# Designing a nanobody against a bacterial MmcQ/YjbR family DNA-binding protein

Target, a bacterial MmcQ/YjbR family DNA-binding protein: MKDRLLAKPEAELDYPFGPDAAVFKVQGKMFALLYQRGGSECVNLKCDPHEAVGLRDLFAAVTPGYHMNKRHWNSVRLDGSVPDGELQRMIDQSYTLVVRGLPAATRRGLEARHGRAALYGVTA

Starting nanobody (each chain is numbered sequentially): QLQLVESGGGLVQAGGSLRLSCTASGSTFAMGWFRQGPGKEREFVAVIWVSDGSTYYVDSVKGRFTISRDNAKNTLYLQMNSLKSEDTAVYYCAAYEDDEDIWRYWGKGTRVTVSS

Modelled complex:
Amino acid sequence: MKDRLLAKPEAELDYPFGPDAAVFKVQGKMFALLYQRGGSECVNLKCDPHEAVGLRDLFAAVTPGYHMNKRHWNSVRLDGSVPDGELQRMIDQSYTLVVRGLPAATRRGLEARHGRAALYGVTA
Amino acid sequence: QLQLVESGGGLVQAGGSLRLSCTASGSTFAMGWFRQGPGKEREFVAVIWVSDGSTYYVDSVKGRFTISRDNAKNTLYLQMNSLKSEDTAVYYCAAYEDDEDIWRYWGKGTRVTVSS
Repeated sequence: MKDRLLAKPEAELDYPFGPDAAVFKVQGKMFALLYQRGGSECVNLKCDPHEAVGLRDLFAAVTPGYHMNKRHWNSVRLDGSVPDGELQRMIDQSYTLVVRGLPAATRRGLEARHGRAALYGVTA
Repeated sequence: QLQLVESGGGLVQAGGSLRLSCTASGSTFAMGWFRQGPGKEREFVAVIWVSDGSTYYVDSVKGRFTISRDNAKNTLYLQMNSLKSEDTAVYYCAAYEDDEDIWRYWGKGTRVTVSS
């Protein structure tokens, strides 16, 4: 999981809560939190509020963001019940939402260095 | 602009107790304590999440330190018991209100010295 999150352009790893919770940032802004809870590895990911509710209804492993703003974040239990393609889509969307929220100059710098496809997927 | 003001630092004997306070000027999502010992990097100590009061501690202080918050006074506390010389540090209050900006706001720090 760490390697997948670090594969996002300019992703940086930090431990703001000590060694047991890994935070992944782009330009200083968190897009993922990786931790253990109840014997399972979990990841918190940013999500559109309407889609977040839909994913919670669709997957038992998807719950309101643990220690996060529950309107904008989901917690995903990494127990294999969420298909890998869906998990990758959730990671990509979290990263894209955070990048789109960056200050305009910062965002344009990322676009110049990596291209829009690497940041947003298809034409965004 | 969130402001954090710490107090309660001082000199205490090993095995003793001390309570730190931090008053926040506005709403927070989480508040916590960090410390920086002589010649060391600043390290995480404890956090409390405001919405549900849940807490998390670094292993070296579990069972000795208790983080708490008085919602009415908008004040964070750190109760430090069974103090050791290795707890000697400048203690910093920290907070954030936005999940993307973890630990955005910092106090000036309060010094704790634990003597043998």

All structures and outcomes here are computed predictions, and none has been tested experimentally.

## 1. D52L + W103F

The starting design is the first reference, and stays so until a variant improves on it. Binder D52 grazes target H67, while W103 packs against target P16 and F17 and hydrogen-bonds to the P16 backbone. Does this variant retain, exceed or fall short of the reference's binding?

Result: It is predicted to fall far short. No reliable pose emerges. Phenylalanine lacks tryptophan's hydrogen-bonding NH, which may matter, but either substitution could be responsible.

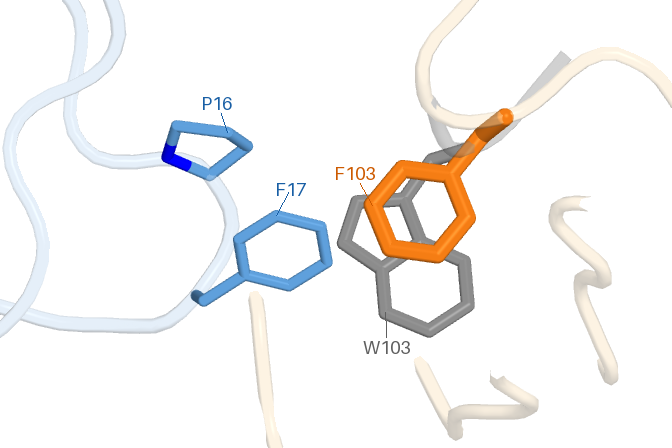
W103F beside target P16 and F17, with the old side chain gray, the new one orange and target residues blue. Throughout, dashed lines are the polar contacts of just the one model drawn; the text follows the consensus of the predictions, so the two can differ.

## 2. F29I + Y96I + E100S

Binder F29 rests on target H67 and M68, and Y96 on target F17. Binder E100 contacts target K29, salt-bridges to K46 and shares a backbone hydrogen bond with M30. What happens to binding with these substitutions?

Result: Predicted binding decreases. Binder I96 still meets F17, but I29 only brushes H67 and S100 keeps just the backbone bond. The smaller side chains probably sacrifice useful packing and charge pairing.

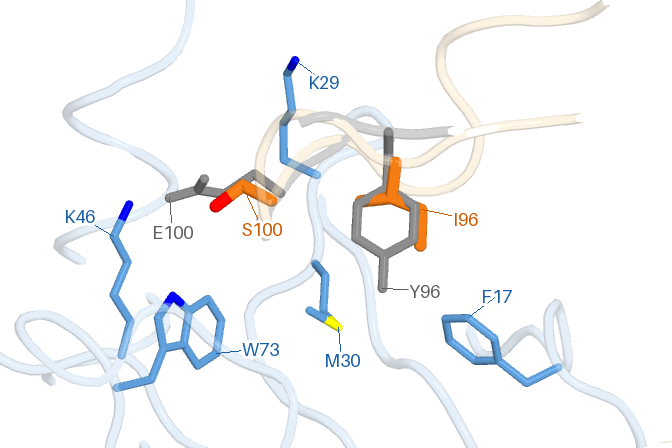
E100S and Y96I with target F17, K29, M30 and K46.

## 3. Y96W

Binder Y96 lies against F17, in a target loop. Does the variant gain or lose affinity?

Result: It gains predicted affinity and becomes the reference. W96 keeps F17 and also reaches target M30 and M68, so the larger ring likely covers this hydrophobic patch more fully. Nearby, binder D98 gains a hydrogen bond to target N69 as D99 loses one.

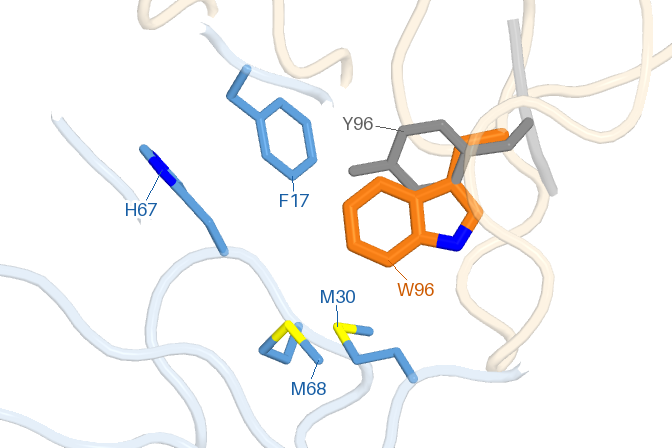
Y96W with target F17, M30, H67 and M68.

## 4. W49D + W96Y + D101R

Binder W49 contacts target F17 and H67, W96 covers target F17, M30 and M68, and D101 salt-bridges to target K29. What is the effect on binding, in brief?

Result: Strongly negative in the prediction. The binder cannot be placed confidently. Besides undoing the gain at 96, the variant plausibly suffers from putting a charge beside F17 and an arginine opposite a lysine.

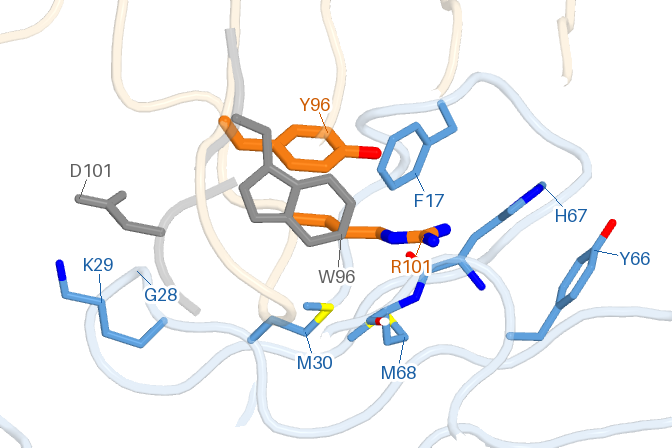
D101R and W96Y laid onto the earlier design's pose, with target F17, K29, M30 and M68.

## 5. D52E + W96F + W103Q

Binder D52 skims target H67, W96 contacts target F17, M30 and M68, and W103 holds target P16 and F17. With only these differences, would binding remain the same?

Result: No, it is predicted to decrease. In a shifted pose, E52 reaches target Y66, the H67 backbone and K70, forming a salt bridge. F96 meets P16 and F17 but neither methionine, and Q103 has no stable contact. The lost tryptophan contacts may outweigh the new polar ones.

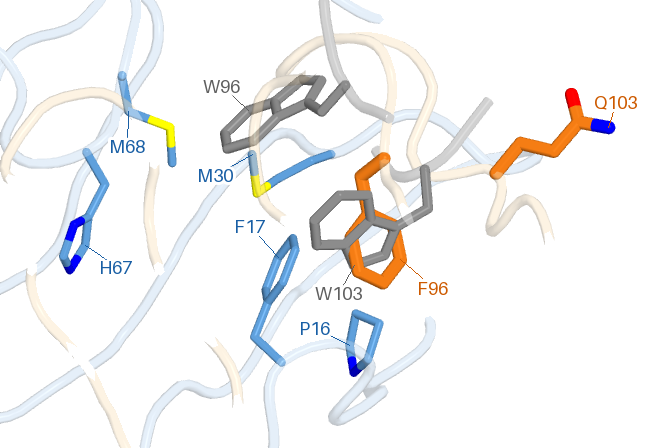
W96F and W103Q with target P16, F17, M30 and M68.

## 6. D52G + S54G + D99L

Binder S54 hydrogen-bonds to target H67, while D52 and D99 only graze target H67 and M30, respectively. Does the variant match, exceed or fall short of the reference?

Result: Its predicted binding falls far short. There is no dependable pose. Glycine at 54 removes a hydroxyl, and two new glycines may loosen the loop, though D99L could also contribute.

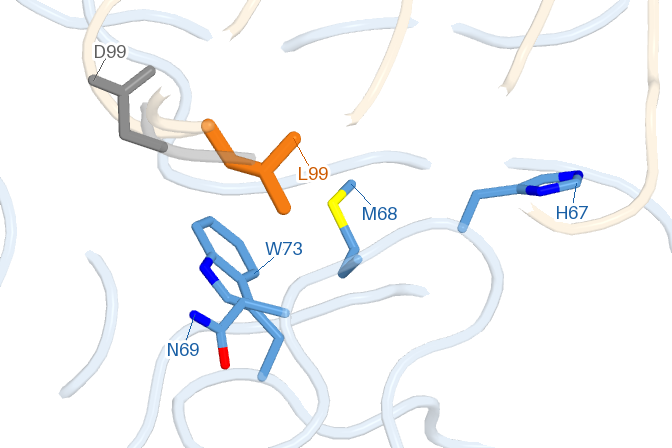
D99L with target H67, M68, N69 and W73.

## 7. D52S + W96L + I102M

Binder D52 brushes target H67. Binder W96 and I102 share target F17 and M30, with W96 also reaching M68 and I102 reaching P16 and V23. What happens to binding when all three change?

Result: Predicted binding drops sharply. No convincing complex forms. Replacing a broad ring and a branched side chain with more flexible groups may disrupt the cluster around F17.

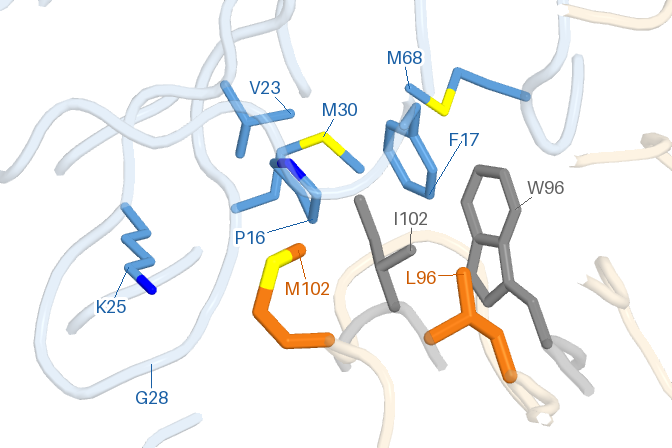
I102M and W96L with target P16, F17, V23, M30 and M68.

## 8. W49N + I102V + W103F

All three binder residues touch target F17. W49 also meets target H67, I102 meets target P16, V23 and M30, and W103 bonds to the P16 backbone. Is affinity gained or lost?

Result: Much of the predicted affinity is lost. The pose is uncertain, perhaps because three side chains around F17 shrink at once.

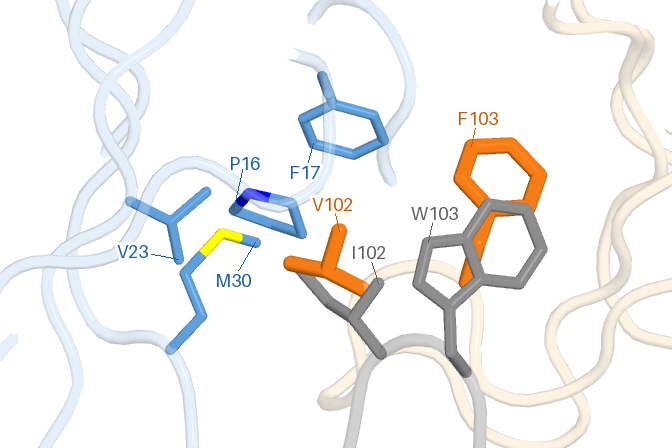
I102V and W103F with target P16, F17, V23 and M30.

## 9. E100R

Binder E100 lies against target K29, salt-bridges to K46 and pairs its backbone with that of M30. What is the effect of reversing its charge?

Result: The predicted effect is strongly negative. No reliable pose remains. In the reference's arrangement, arginine would lose the salt bridge and probably be repelled by both lysines.

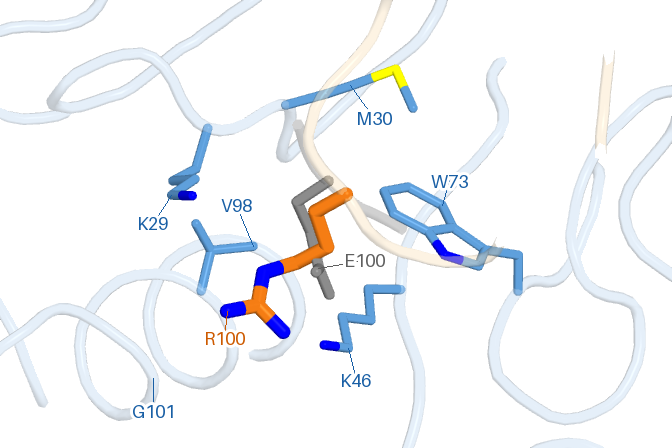
E100R with target K29, M30, K46 and W73.

## 10. W49F

Binder W49 rests against target F17 and H67. If this substitution were the only difference, would binding stay the same?

Result: No, it is expected to decrease. F49 keeps both partners, but its surroundings rearrange. Binder S51 and D52 gain hydrogen bonds to target H67 and Y66, while binder Y56 and D98 lose theirs to target D20 and N69. That exchange may be unfavorable in this pose.

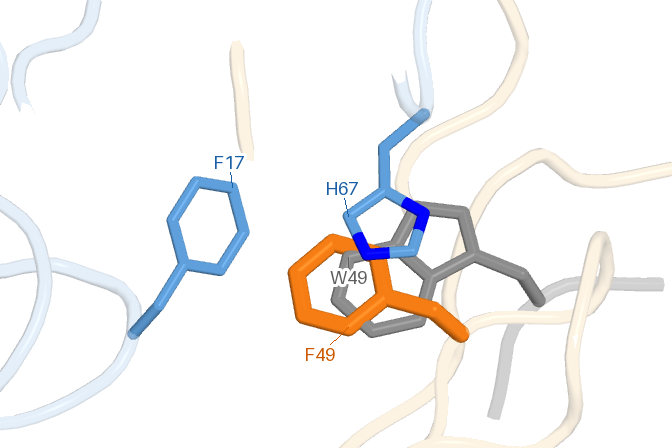
W49F with target F17 and H67.

## 11. A30V

Binder A30 makes no lasting contact with the target. Does the valine variant retain, exceed or fall short of the reference's binding?

Result: It is predicted to fall far short. The binder finds no clear placement, and the contacts do not explain why.

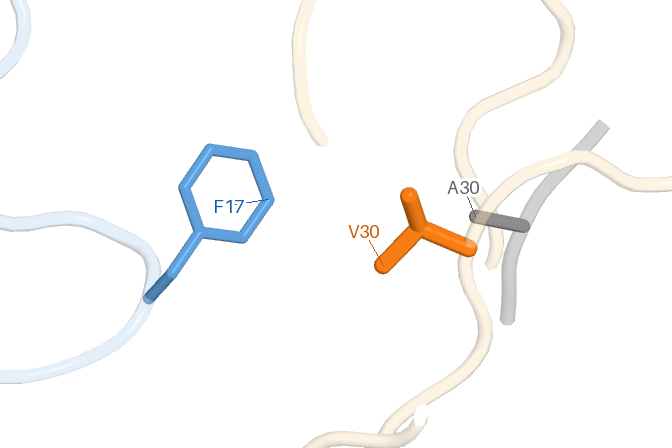
A30V with target F17.

## 12. A30V + E97D

Neither binder A30 nor E97 touches the target consistently. What happens to binding when both are replaced?

Result: Predicted binding increases, and this variant becomes the reference. The pose shifts, with V30 grazing target F17 and D97 making no stable contact. Binder V47 gains target F17, D52 gains target Y66, and W49 bonds to the target H67 backbone, while W96 leaves both methionines.

Since A30V alone is damaging, E97D makes the difference in this background. Its shorter side chain may act indirectly, by reshaping the binder loop.

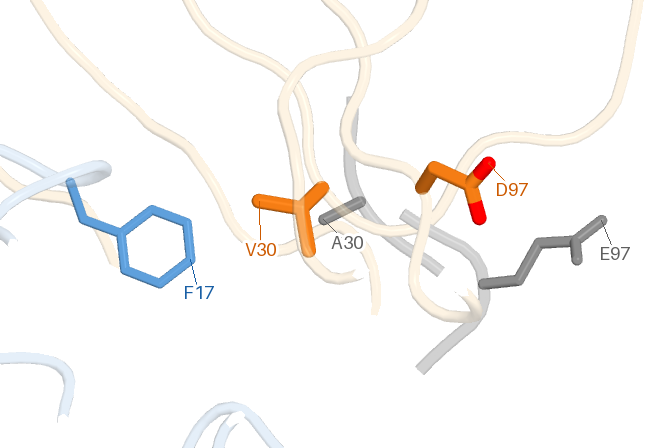
A30V and E97D with target F17.

## 13. W49F + W103P

Binder W49 and W103 both contact target F17, and hydrogen-bond to the backbones of target H67 and P16, respectively. Does the variant gain or lose affinity?

Result: It is predicted to lose a great deal. No trustworthy pose appears. Proline removes the aromatic ring and hydrogen bond at 103 and constrains the backbone, making it a plausible cause, though not an isolated one.

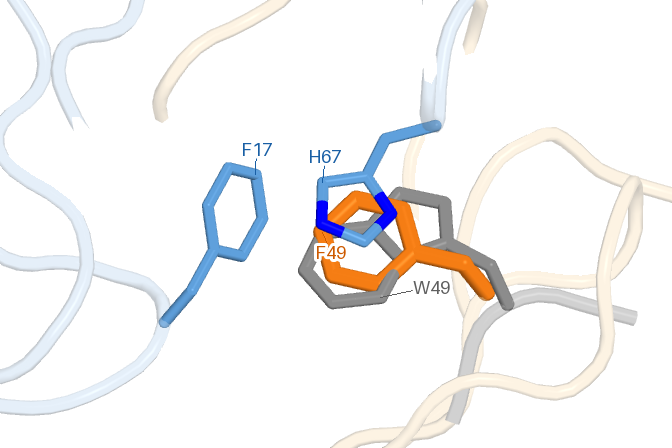
The W49F substitution of this pair, with target F17 and H67.

## 14. V30L + W49Y + D101N

Binder V30 brushes target F17, and W49 engages F17 and H67. Binder D101 salt-bridges to target K29 and hydrogen-bonds with K25 and M30. In brief, what is the effect on binding?

Result: Strongly negative, as modelled. The complex has no settled pose. Asparagine cannot keep the salt bridge, and leucine or tyrosine may fit poorly near F17, but these effects cannot be separated.

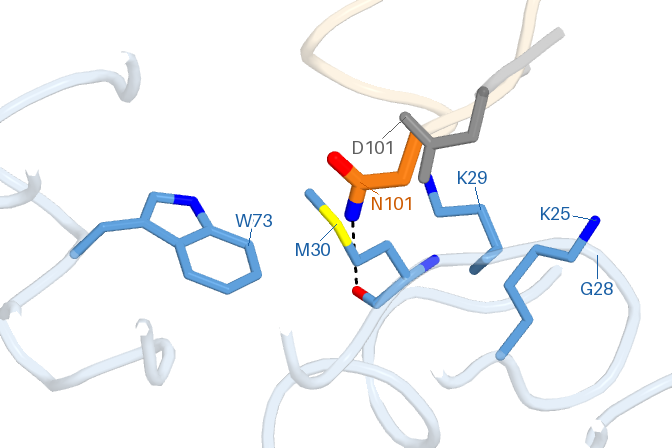
D101N with target K25, G28, K29 and M30.

## 15. W49F

In the current reference, binder W49 packs against target F17 and H67 and also bonds to the H67 backbone. With this as the only difference, would binding remain the same?

Result: Yes, predicted binding is about the same, and the reference is unchanged. F49 retains the packing without the hydrogen bond, suggesting that the smaller ring suffices here. Its cost in variant 10 apparently depends on that earlier background.

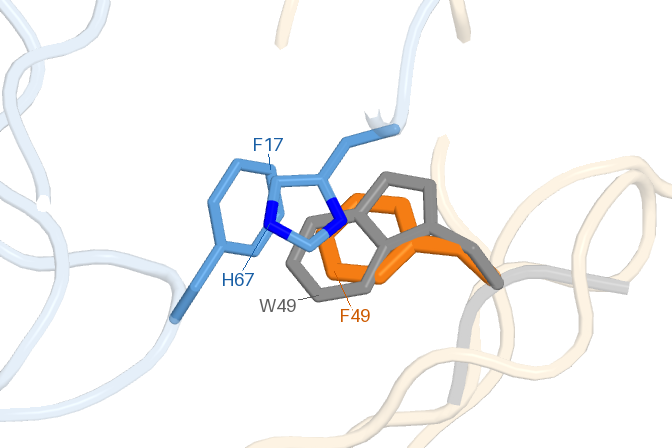
W49F beside target F17 and H67.

## 16. W49F + E100R + R104G

Binder W49 contacts target F17 and H67, E100 now only skims target G28 and K29, and R104 has no stable target partner. What happens to binding with these substitutions?

Result: Predicted binding increases, and all three enter the reference. F49 keeps the packing, R100 stays peripheral and G104 has no steady contact. Binder F29 gains target M30, V30 settles against F17, and S51 bonds to the H67 backbone.

W49F alone is neutral, so the gain presumably involves E100R, R104G or both. Unlike in variant 9, position 100 has no salt bridge to lose, which may explain why arginine is tolerated.

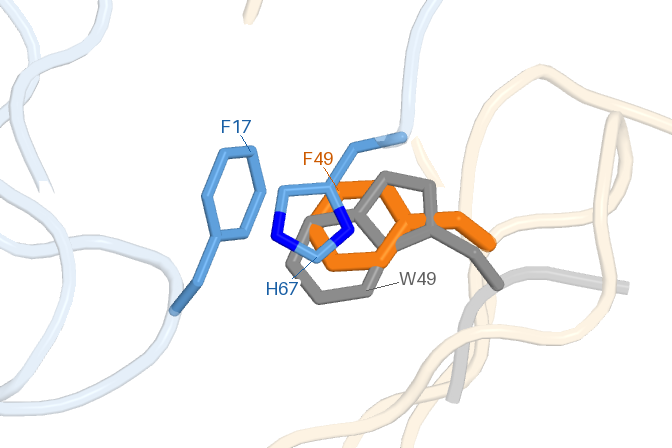
W49F, one of the three substitutions, with target F17 and H67.

## 17. Y56N + W96F + W103Q

Binder Y56 lies against target D20, A21 and H67, hydrogen-bonding to the last. Binder W96 and W103 both engage target P16 and F17. Is affinity gained or lost?

Result: Predicted affinity falls steeply. N56 bonds to the F17 backbone instead, F96 keeps only F17, and Q103 disengages. Binder D52 also loses a salt bridge to target K70. Reduced aromatic coverage of the F17 loop is a likely cause.

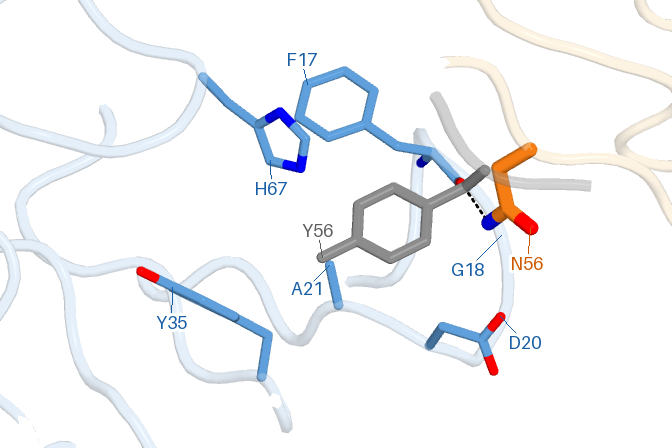
Y56N with target F17, D20, A21 and H67.

## 18. V30A + F49W + S51D

Binder V30 and F49 contact target F17, F49 also meets target H67, and S51 bonds to the backbones of target H67 and M68. What is the effect on binding?

Result: The computed effect is strongly negative. W49 keeps both partners, but A30 only grazes F17 and D51 engages H67 without M68. Binder D52 loses its H67 backbone bond and its packing against target K70. A second aspartate beside D52 may disturb this network, compounding the thinner packing.

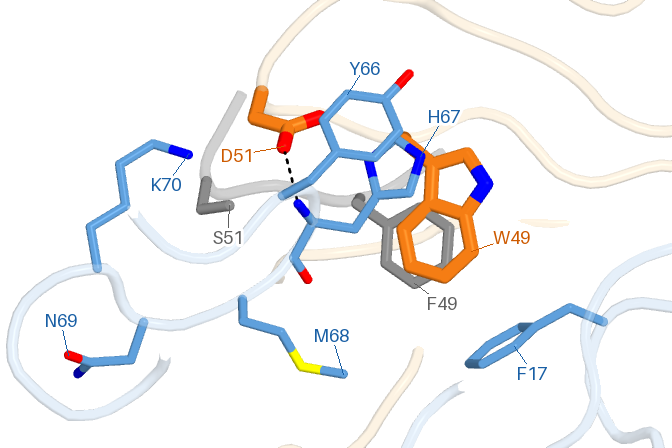
S51D and F49W with target F17, Y66, H67, M68 and K70.

## 19. F49W + S54T + W96Y

Binder F49 contacts target F17 and H67, S54 touches target Y66 and bonds to H67, and W96 covers target P16 and F17. Would binding remain the same after these substitutions?

Result: No, it is predicted to decrease greatly. W49 keeps both partners, T54 bonds to Y66 and rests on H67, and Y96 loses P16. Binder S51 loses its bonds to the target backbone. That loss and the smaller ring at 96 may both contribute.

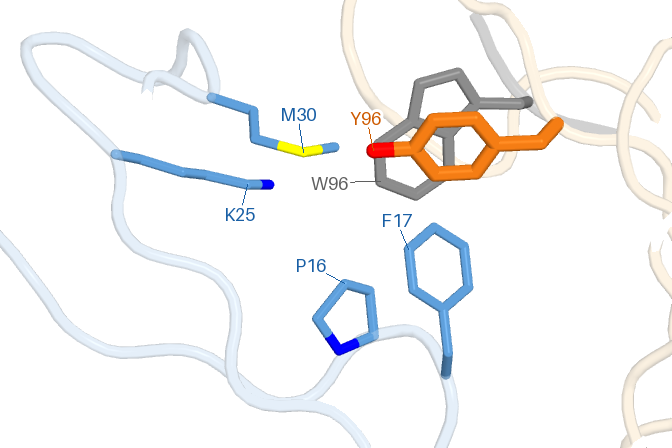
W96Y with target P16, F17, K25 and M30.

## The best design and what the predictions favor

Variant 16 is the best overall, with far better predicted binding than the start and a confidently modelled interface. It carries A30V + W49F + Y96W + E97D + E100R + R104G.

Final sequence: QLQLVESGGGLVQAGGSLRLSCTASGSTFVMGWFRQGPGKEREFVAVIFVSDGSTYYVDSVKGRFTISRDNAKNTLYLQMNSLKSEDTAVYYCAAWDDDRDIWGYWGKGTRVTVSS

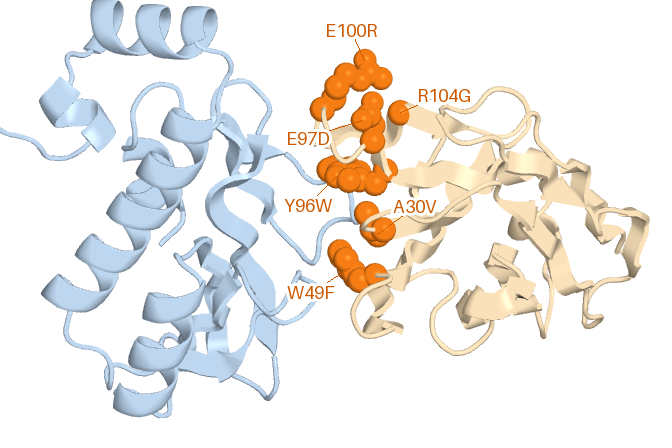
The final complex, with the target pale blue, the binder pale orange and side chains that differ from the start as orange spheres.

The predictions favor a hydrophobic enclosure for target F17, built from binder V30, F44, V47, F49, W96 and W103. Tryptophan outperforms tyrosine at 96, and at 103 it supplies a bond to the target P16 backbone. Position 49 accepts tryptophan or phenylalanine, depending on the background.

Around this core, the favored design uses small polar S51 and S54 and aromatic Y56 to hold target H67. Acidic binder residues D52 and D101 pair with target K70 and K29, and binder K62 pairs with target D20.

The predictions argue against shrinking W96 or W103, putting small polar residues at 49, or disrupting engaged salt bridges and the bonds around target H67, although most of this evidence comes from combined substitutions. Valine at 30 and arginine at 100 are conditional choices: valine is favored alongside D97, and arginine appears acceptable once position 100 no longer pairs with target K46.